Mutations in a nanobody directed at an Actinomycetes DUF2283 domain-containing protein

Target, a DUF2283 domain-containing protein from Actinomycetes: MRVTFDAEDNVGYIHFVEEPMPDRSARRIVAEDERGSAVVLDFDGEGRLIGVELLSARRQLHPDLLGTADRVG

Starting nanobody binder, numbered sequentially along the chain: QVQLVESGGGLVQAGGSLTLSCVASGRTRHVYSYGWFRQAPGKEREFVAAINLLRDTTNYADSVKGRFTISRDDAKNTVYLQMNSLKPEETAVYYCAAAKGLTTGRLLSEYDYWGQGTQVTVSS

Predicted complex (target, then binder):
């Protein structure tokens, strides 16, 4: 499990699989937190969870988890 | 850090059709919301259409429903506005707008990035 963080865009991603993620997953479930920011569940073509995208990462990720993230962007 | 360039505007007769394009460049990886707005001389900029790439939804102003279609070409990073059955009152500068994350799509304040606009003129 690998966490990445784009500090400029404030976007985090939790990778549950080692394979590179496509720009778009085969399926998505989009949730909103209480402030309207998205939490996106990504699934492969067989309906298995492969990752989570956090569109307001500094607020949505626990600081300990964010602190371990690989910086990207 | 995101640039938007509109094209496809021009002169068209009432009842005619026109396709506008908006090419996005720069840091576009997390841009999930695009909209089209228009501004006629002496009027405020108004909502036309929006597309949300996270929810795969589209939204239209009532005045254009059934005549206009917003769509996207992922490979070209381009958003389109197909305009059919154009009316003279739709003469305006049309603007492409973009935002990161979720938006309703209808409000100017939801968008962080704007293009320069393209003029559409619909003659009687």
């Amino acid at each position: 499990m690998r966490v990445t963080f784009d500090a400029e865009d404030n976007v985090g991603y939790i990778h549950f699989v080692e394979e590179p993620m496509p720009d778009r997953s085969a399926r998505r479930i989009v949730a909103e937190d209480e402030r309207g920011s998205a939490v996106v569940l990504d699934f492969d073509g067989e309906g298995r969870l492969i990752g989570v995208e956090l569109l307001s990462a500094r607020r949505q990720l626990h600081p300990d988890l964010l602190g371990t993230a690989d910086r990207v962007g | 850090q995101v640039q938007l360039v509109e094209s496809g505007g021009g002169l068209v007769q009432a009842g005619g059709s026109l396709t506008l394009s908006c090419v996005a460049s720069g840091r576009t990886r997390h841009v999930y919301s695009y909209g089209w707005f228009r501004q006629a001389p002496g009027k405020e900029r108004e909502f036309v259409a929006a597309i949300n790439l996270l929810r795969d939804t589209t939204n239209y102003a009532d005045s254009v429903k059934g005549r206009f279609t917003i769509s996207r070409d992922d490979a070209k990073n381009t958003v389109y506005l197909q305009m059919n059955s154009l009316k003279p009152e739709e003469t305006a500068v049309y603007y492409c707008a973009a935002a990161k994350g979720l938006t309703t799509g209808r409000l100017l304040s939801e968008y962080d990035y704007w293009g320069q606009g393209t003029q559409v003129t619909v003659s009687s």

All structures and binding effects described here come from computation, not from measurement.

(1) The binder mutations L54I/G101S alter a CDR2 leucine that rests against target R28 and V40 and a CDR3 glycine that grazes target L55. The pair is expected to lower affinity for the target, so the starting design remains the incumbent, the best design so far. The variant cannot be placed reliably on the target, and its contacts are unknown. Either the branching of isoleucine near the backbone or the added serine side chain could disturb the fit.

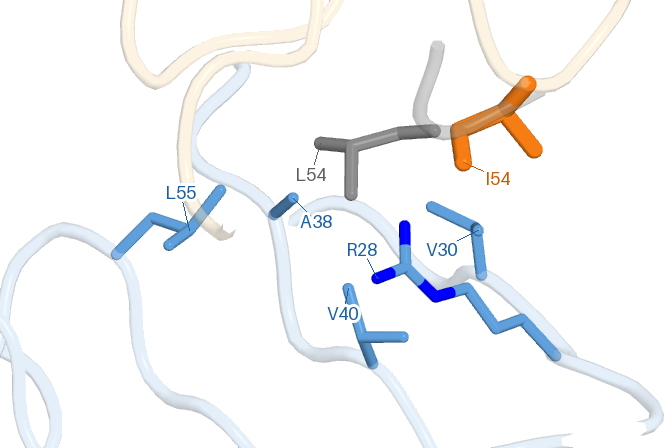
Binder mutation L54I near target R28, V30 and V40, with the old side chain in gray, the new one in orange and target residues in blue. Here and below, any dashes link polar atoms that lie close in one sampled model; the text follows the consensus of the predictions, so the two can differ.

(2) L54E/L102G replaces two binder leucines: L54, which lies against target R28 and V40, and L102 in CDR3, which meets target V30, E32 and A38. Set against the incumbent, the variant is predicted to be inferior in binding. No dependable binding geometry emerges. Glutamate could in principle pair with target R28, but the loss of nonpolar surface from two loops probably matters more.

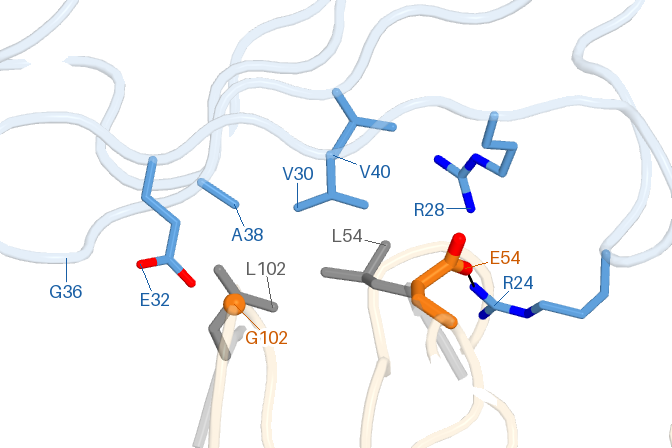
Binder mutations L54E/L102G, with target R28, V30, E32, A38 and V40.

(3) Y32K/L53K introduces two lysines into the binder. Y32 in CDR1 hydrogen-bonds to target E53 and leans on both it and target L55, while binder L53 has a backbone hydrogen bond with target R28. Following these mutations, the modelled complex shows severely impaired binding. Its arrangement is uncertain, but loss of the aromatic ring and added positive charge near target R28 are both plausible causes.

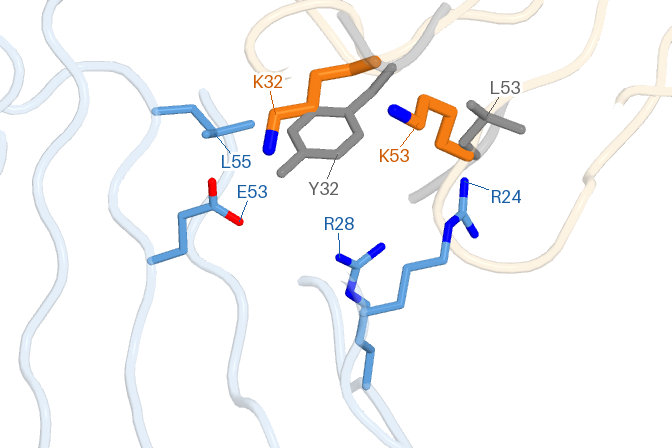
Binder mutations Y32K/L53K laid onto the earlier design's pose, with target R24, R28, E53 and L55.

(4) L53M/R55S changes binder L53, with its backbone link to target R28, and binder R55, which touches target V30 and forms a salt bridge with target E32. This form of the binder is predicted to grip the target less tightly. Its contacts are unresolved. Serine has neither the reach nor the charge to keep the salt bridge, although the methionine may also contribute.

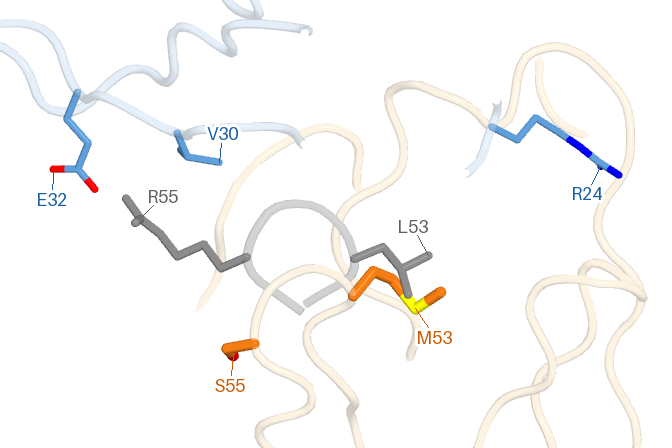
Binder mutations L53M/R55S beside target R24, V30 and E32.

(5) The Y32M/L53V variant replaces the binder tyrosine that contacts target E53 and L55, together with the leucine bonded through the backbone to target R28. The computed verdict is an impaired binder. No trustworthy model of the complex results. Methionine may be a poor substitute for a flat ring, and β-branched valine may strain CDR2, but the two effects cannot be separated.

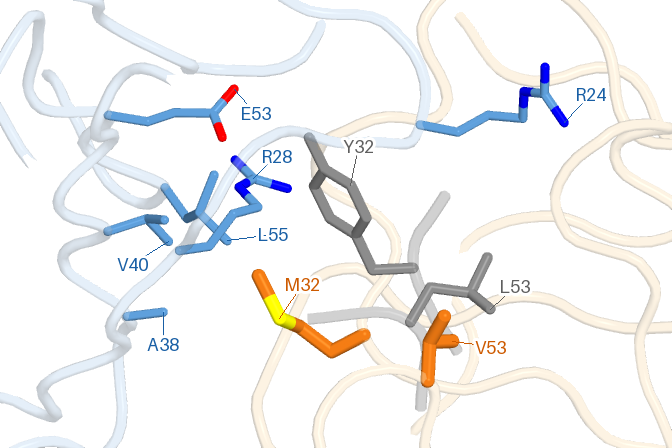
Binder mutations Y32M/L53V, with target residues including R28, E53 and L55.

(6) Y34M/L54I alters binder Y34, which has no persistent contact with the target, and binder L54, which sits against target R28 and V40. These mutations are expected to reduce affinity. The binding mode is left undefined. L54I now appears in two unfavorable variants, which casts suspicion on it, but Y34 could also help support the binder's loops.

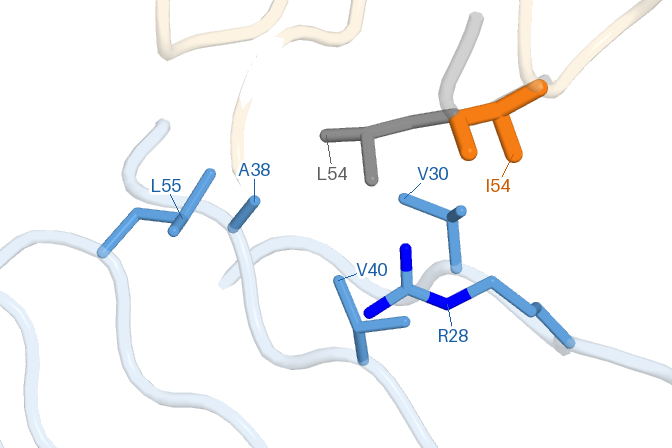
Binder mutation L54I among target R28, V30, A38, V40 and L55.

(7) G101S alone adds a small polar side chain where the binder's glycine only brushes target L55. Compared with the incumbent, its predicted binding is inferior. There is no reliable structure to show why. Serine may restrict the loop or bring a hydroxyl against nonpolar surface while offering little contact in return. This mutation could by itself account for the result of variant 1.

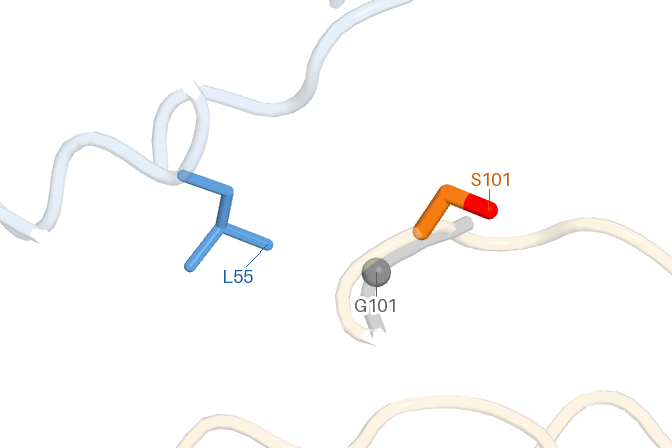
Binder mutation G101S next to target L55.

(8) K100S removes a CDR3 lysine of the binder that lies against target D9 and forms a salt bridge with it. Following K100S, the complex is predicted to show impaired binding. Although the serine's contacts cannot be assigned, the single mutation suggests that a long, positively charged side chain is useful beside this acidic target loop.

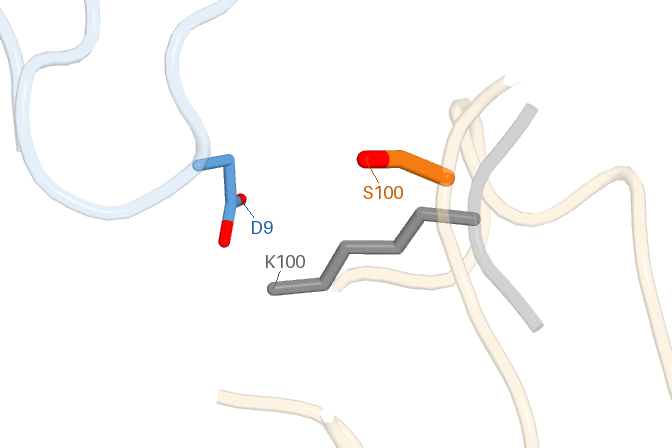
Binder mutation K100S next to target D9.

(9) L53G/L102I strips the side chain from binder L53, which has the backbone hydrogen bond to target R28, and reshapes binder L102, which covers target V30, E32 and A38. This form is expected to hold the target less tightly. Its placement is too uncertain to interpret in detail. Glycine may loosen CDR2, or isoleucine may fit the leucine's site poorly.

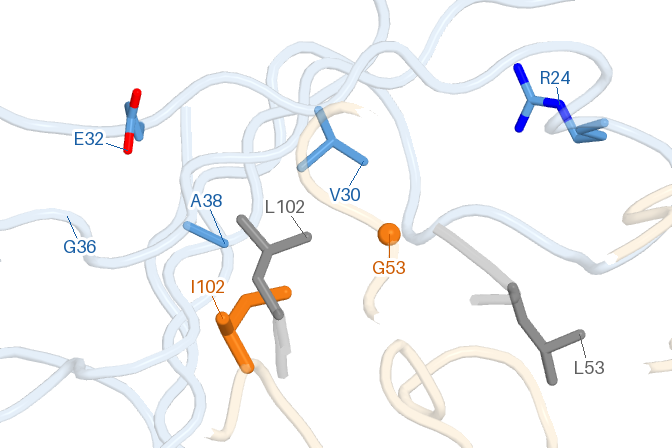
Binder mutations L53G/L102I, with target R24, V30, E32, G36 and A38.

(10) The R27P/Y32S variant changes two CDR1 residues of the binder. R27 forms salt bridges with target D6, E8 and D9, and Y32 contacts target E53 and L55. The predicted verdict is a weaker binder. No clear pose is obtained. Proline removes the charge and constrains the backbone, while serine gives up the ring, so either could be responsible.

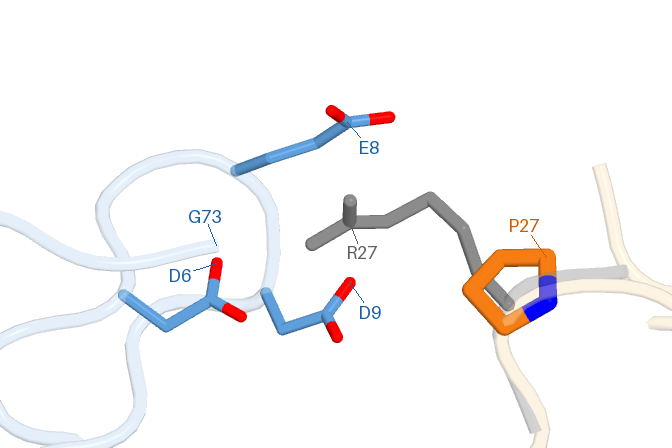
Binder mutation R27P, with the variant laid onto the earlier design's pose, near target D6, E8, D9 and G73.

(11) L54F puts an aromatic ring in place of the binder leucine that contacts target R28 and V40. The mutation is expected to lower affinity for the target. The ring's position cannot be established. Because phenylalanine is also nonpolar, the site probably selects for leucine's size and shape, a reading consistent with the variants carrying isoleucine or glutamate here.

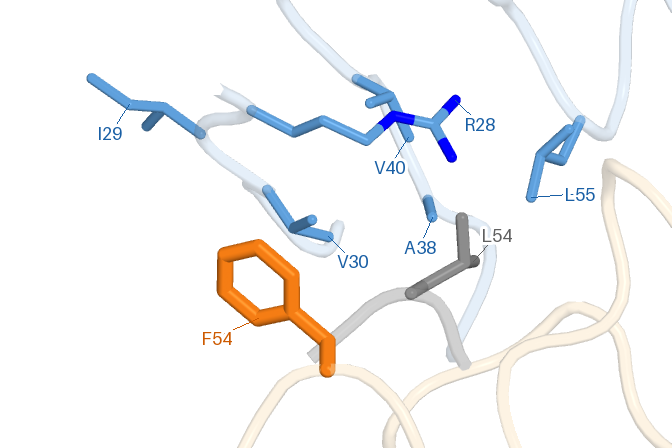
Binder mutation L54F, with target residues including R28, V30 and V40.

(12) L53W/T104V enlarges binder L53, the backbone partner of target R28, and removes the hydroxyl from binder T104, which makes no lasting target contact. Set against the incumbent, its computed binding is about the same, and the variant is not retained. W53 rests on target R24, and V104 stays out of steady contact. Binder T28, R29 and H30 gain contacts with target R24, M21 and D9, respectively, whereas binder R27 loses some of its hold on target E8 and D9, and binder L102 leaves target V30. These gains and losses may cancel.

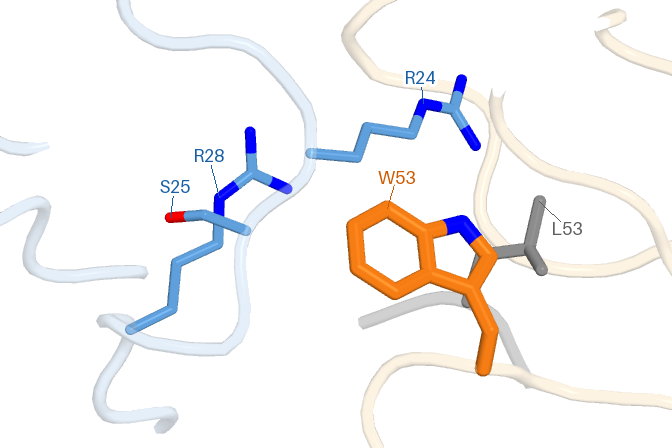
Binder mutation L53W beside target R24, S25 and R28.

(13) R27K/G101F exchanges the binder arginine that bridges target D6, E8 and D9 for lysine, and places a ring at the glycine that skims target L55. Following these mutations, the modelled complex shows improved binding, and the variant becomes the incumbent. K27 keeps the salt bridges to D6 and D9 only. F101 spreads over target E32, G36, S37, A38 and L55, while binder L102 withdraws from target V30, E32 and A38. Binder Y32, L54 and R55 also gain packing against target R28, V30 and E32, respectively. The small target residues G36, S37 and A38 plausibly leave room for a ring, which covers surface that serine could not, although neither mutation is tested alone.

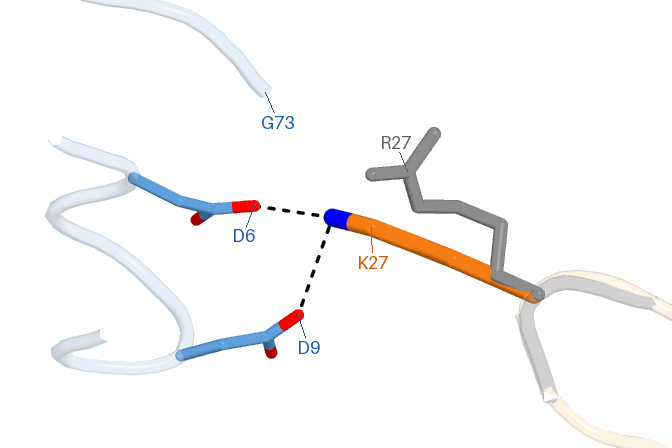
Binder mutation R27K, with the old binder laid onto the new pose, near target D6, D9 and G73.

(14) T104N substitutes an amide for a CDR3 threonine of the binder that has no stable contact with the target. This form is predicted to grip the target more tightly and is carried forward as the incumbent. N104 has no stable contact either. Elsewhere, binder R29 meets target M21, and binder R72 approaches the like-charged target R24. The contacts do not readily explain the gain; an indirect effect on loop conformation is possible.

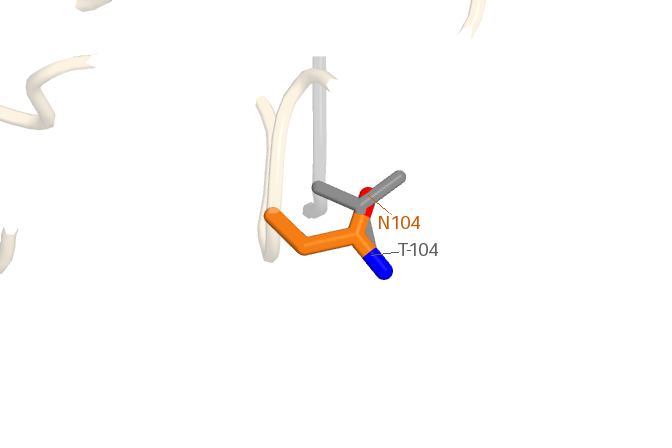
Binder mutation T104N, with no target residue close enough to be drawn.

(15) The K27R/F101Y variant restores arginine where the binder's lysine pairs with target D6 and D9, and adds a hydroxyl to the ring lying over target E32, G36, S37, A38 and L55. The computed verdict is an improved binder, which becomes the incumbent. R27 again bridges target D6, E8 and D9. Y101 hydrogen-bonds to target E32 and now touches V30 instead of G36. Binder H30 gains a hydrogen bond to target D9, and binder R55 and T103 gain packing as binder R29, Y32 and L54 lose some. Arginine's broad charged group and tyrosine's hydroxyl both seem suited to their acidic partners, but their shares of the gain are unknown.

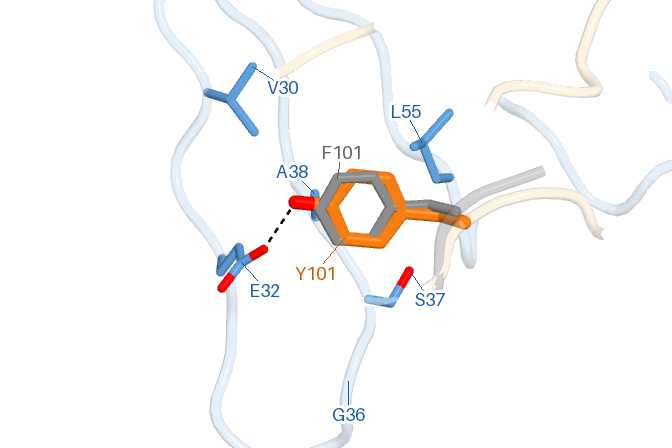
Binder mutation F101Y, with target V30, E32, G36, S37, A38 and L55.

(16) Y32F removes the hydroxyl from the binder tyrosine that hydrogen-bonds to target E53 and rests on target L55. The mutation is expected to leave affinity essentially intact, and the incumbent keeps its tyrosine. F32 retains the L55 contact without the hydrogen bond. The ring therefore appears to matter more than the hydroxyl, in keeping with the poorer predictions for double mutants carrying lysine, methionine or serine here.

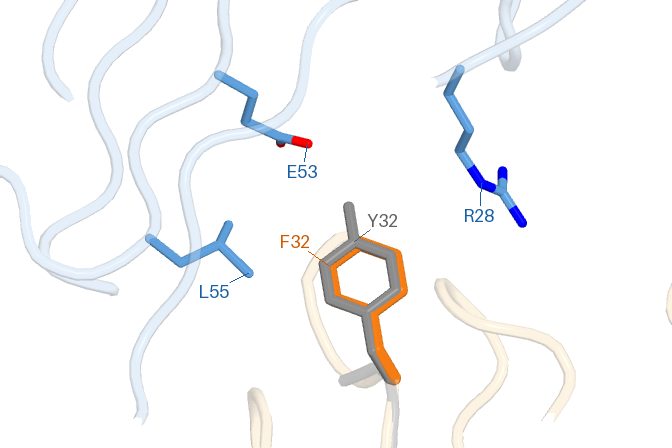
Binder mutation Y32F beside target R28, E53 and L55.

(17) R27H/H30I changes binder R27, salt-bridged to target D6, E8 and D9, and binder H30, which touches target D6 and V11 and hydrogen-bonds to D9. Against the incumbent, its predicted binding is far inferior, and it is set aside. H27 hydrogen-bonds to target D6 and D9 but forms no salt bridges, and I30 lies against D9 and V11 without a hydrogen bond. Binder Y101 and T103 lose contact with target L55 and E32, respectively. New polar contacts from binder Q1, T28 and R29 evidently do not compensate. A mostly neutral histidine and a nonpolar isoleucine probably leave the acidic loop poorly matched.

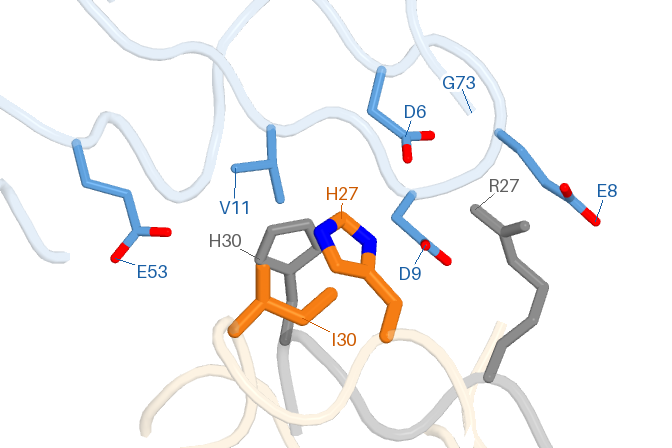
Binder mutations R27H/H30I, with target residues including D6, E8, D9 and V11.

The best design overall is variant 15. With arginine restored at position 27, it differs from the start only by G101Y/T104N. It is predicted to bind far better than the starting nanobody, with moderate confidence in the modelled interface.

Final binder sequence: QVQLVESGGGLVQAGGSLTLSCVASGRTRHVYSYGWFRQAPGKEREFVAAINLLRDTTNYADSVKGRFTISRDDAKNTVYLQMNSLKPEETAVYYCAAAKYLTNGRLLSEYDYWGQGTQVTVSS

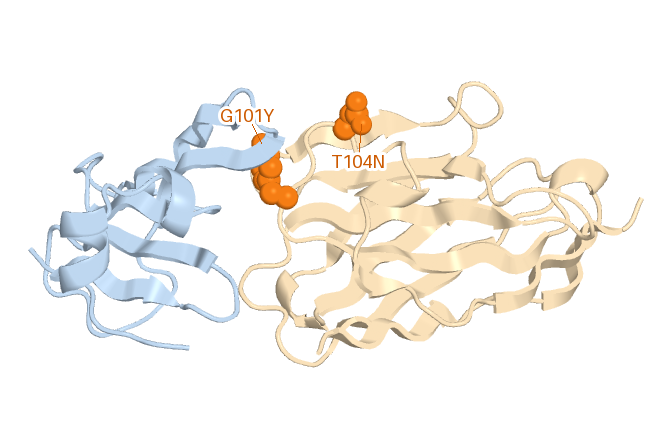
The whole final complex, with the target in pale blue, the binder in pale orange and the side chains changed by G101Y/T104N as orange spheres.

The predictions favor a binder that meets the target's acidic D6, E8 and D9 with positive charge and hydrogen-bond donors. Binder R27 and H30 supply these, joined by K100, which in the final model hydrogen-bonds to the backbone of target D9 and L55. The target surface formed by V30, E32, S37, A38 and L55 appears to suit an aromatic residue at binder position 101, where tyrosine can also hydrogen-bond to E32. Around it, the favored binder has an aromatic ring at 32 against target L55, leucine at 54 against target R28, and arginine at 55 paired with target E32. Asparagine is preferred to threonine at binder position 104, apparently for indirect reasons.

The predictions argue against serine at binder position 100 or 101 and phenylalanine at 54, each tested alone. On the weaker evidence of paired mutations, they also disfavor removing the positive charge at binder position 27 or 55, losing the ring at 32, or placing a nonpolar side chain at 30 beside the target's acidic loop.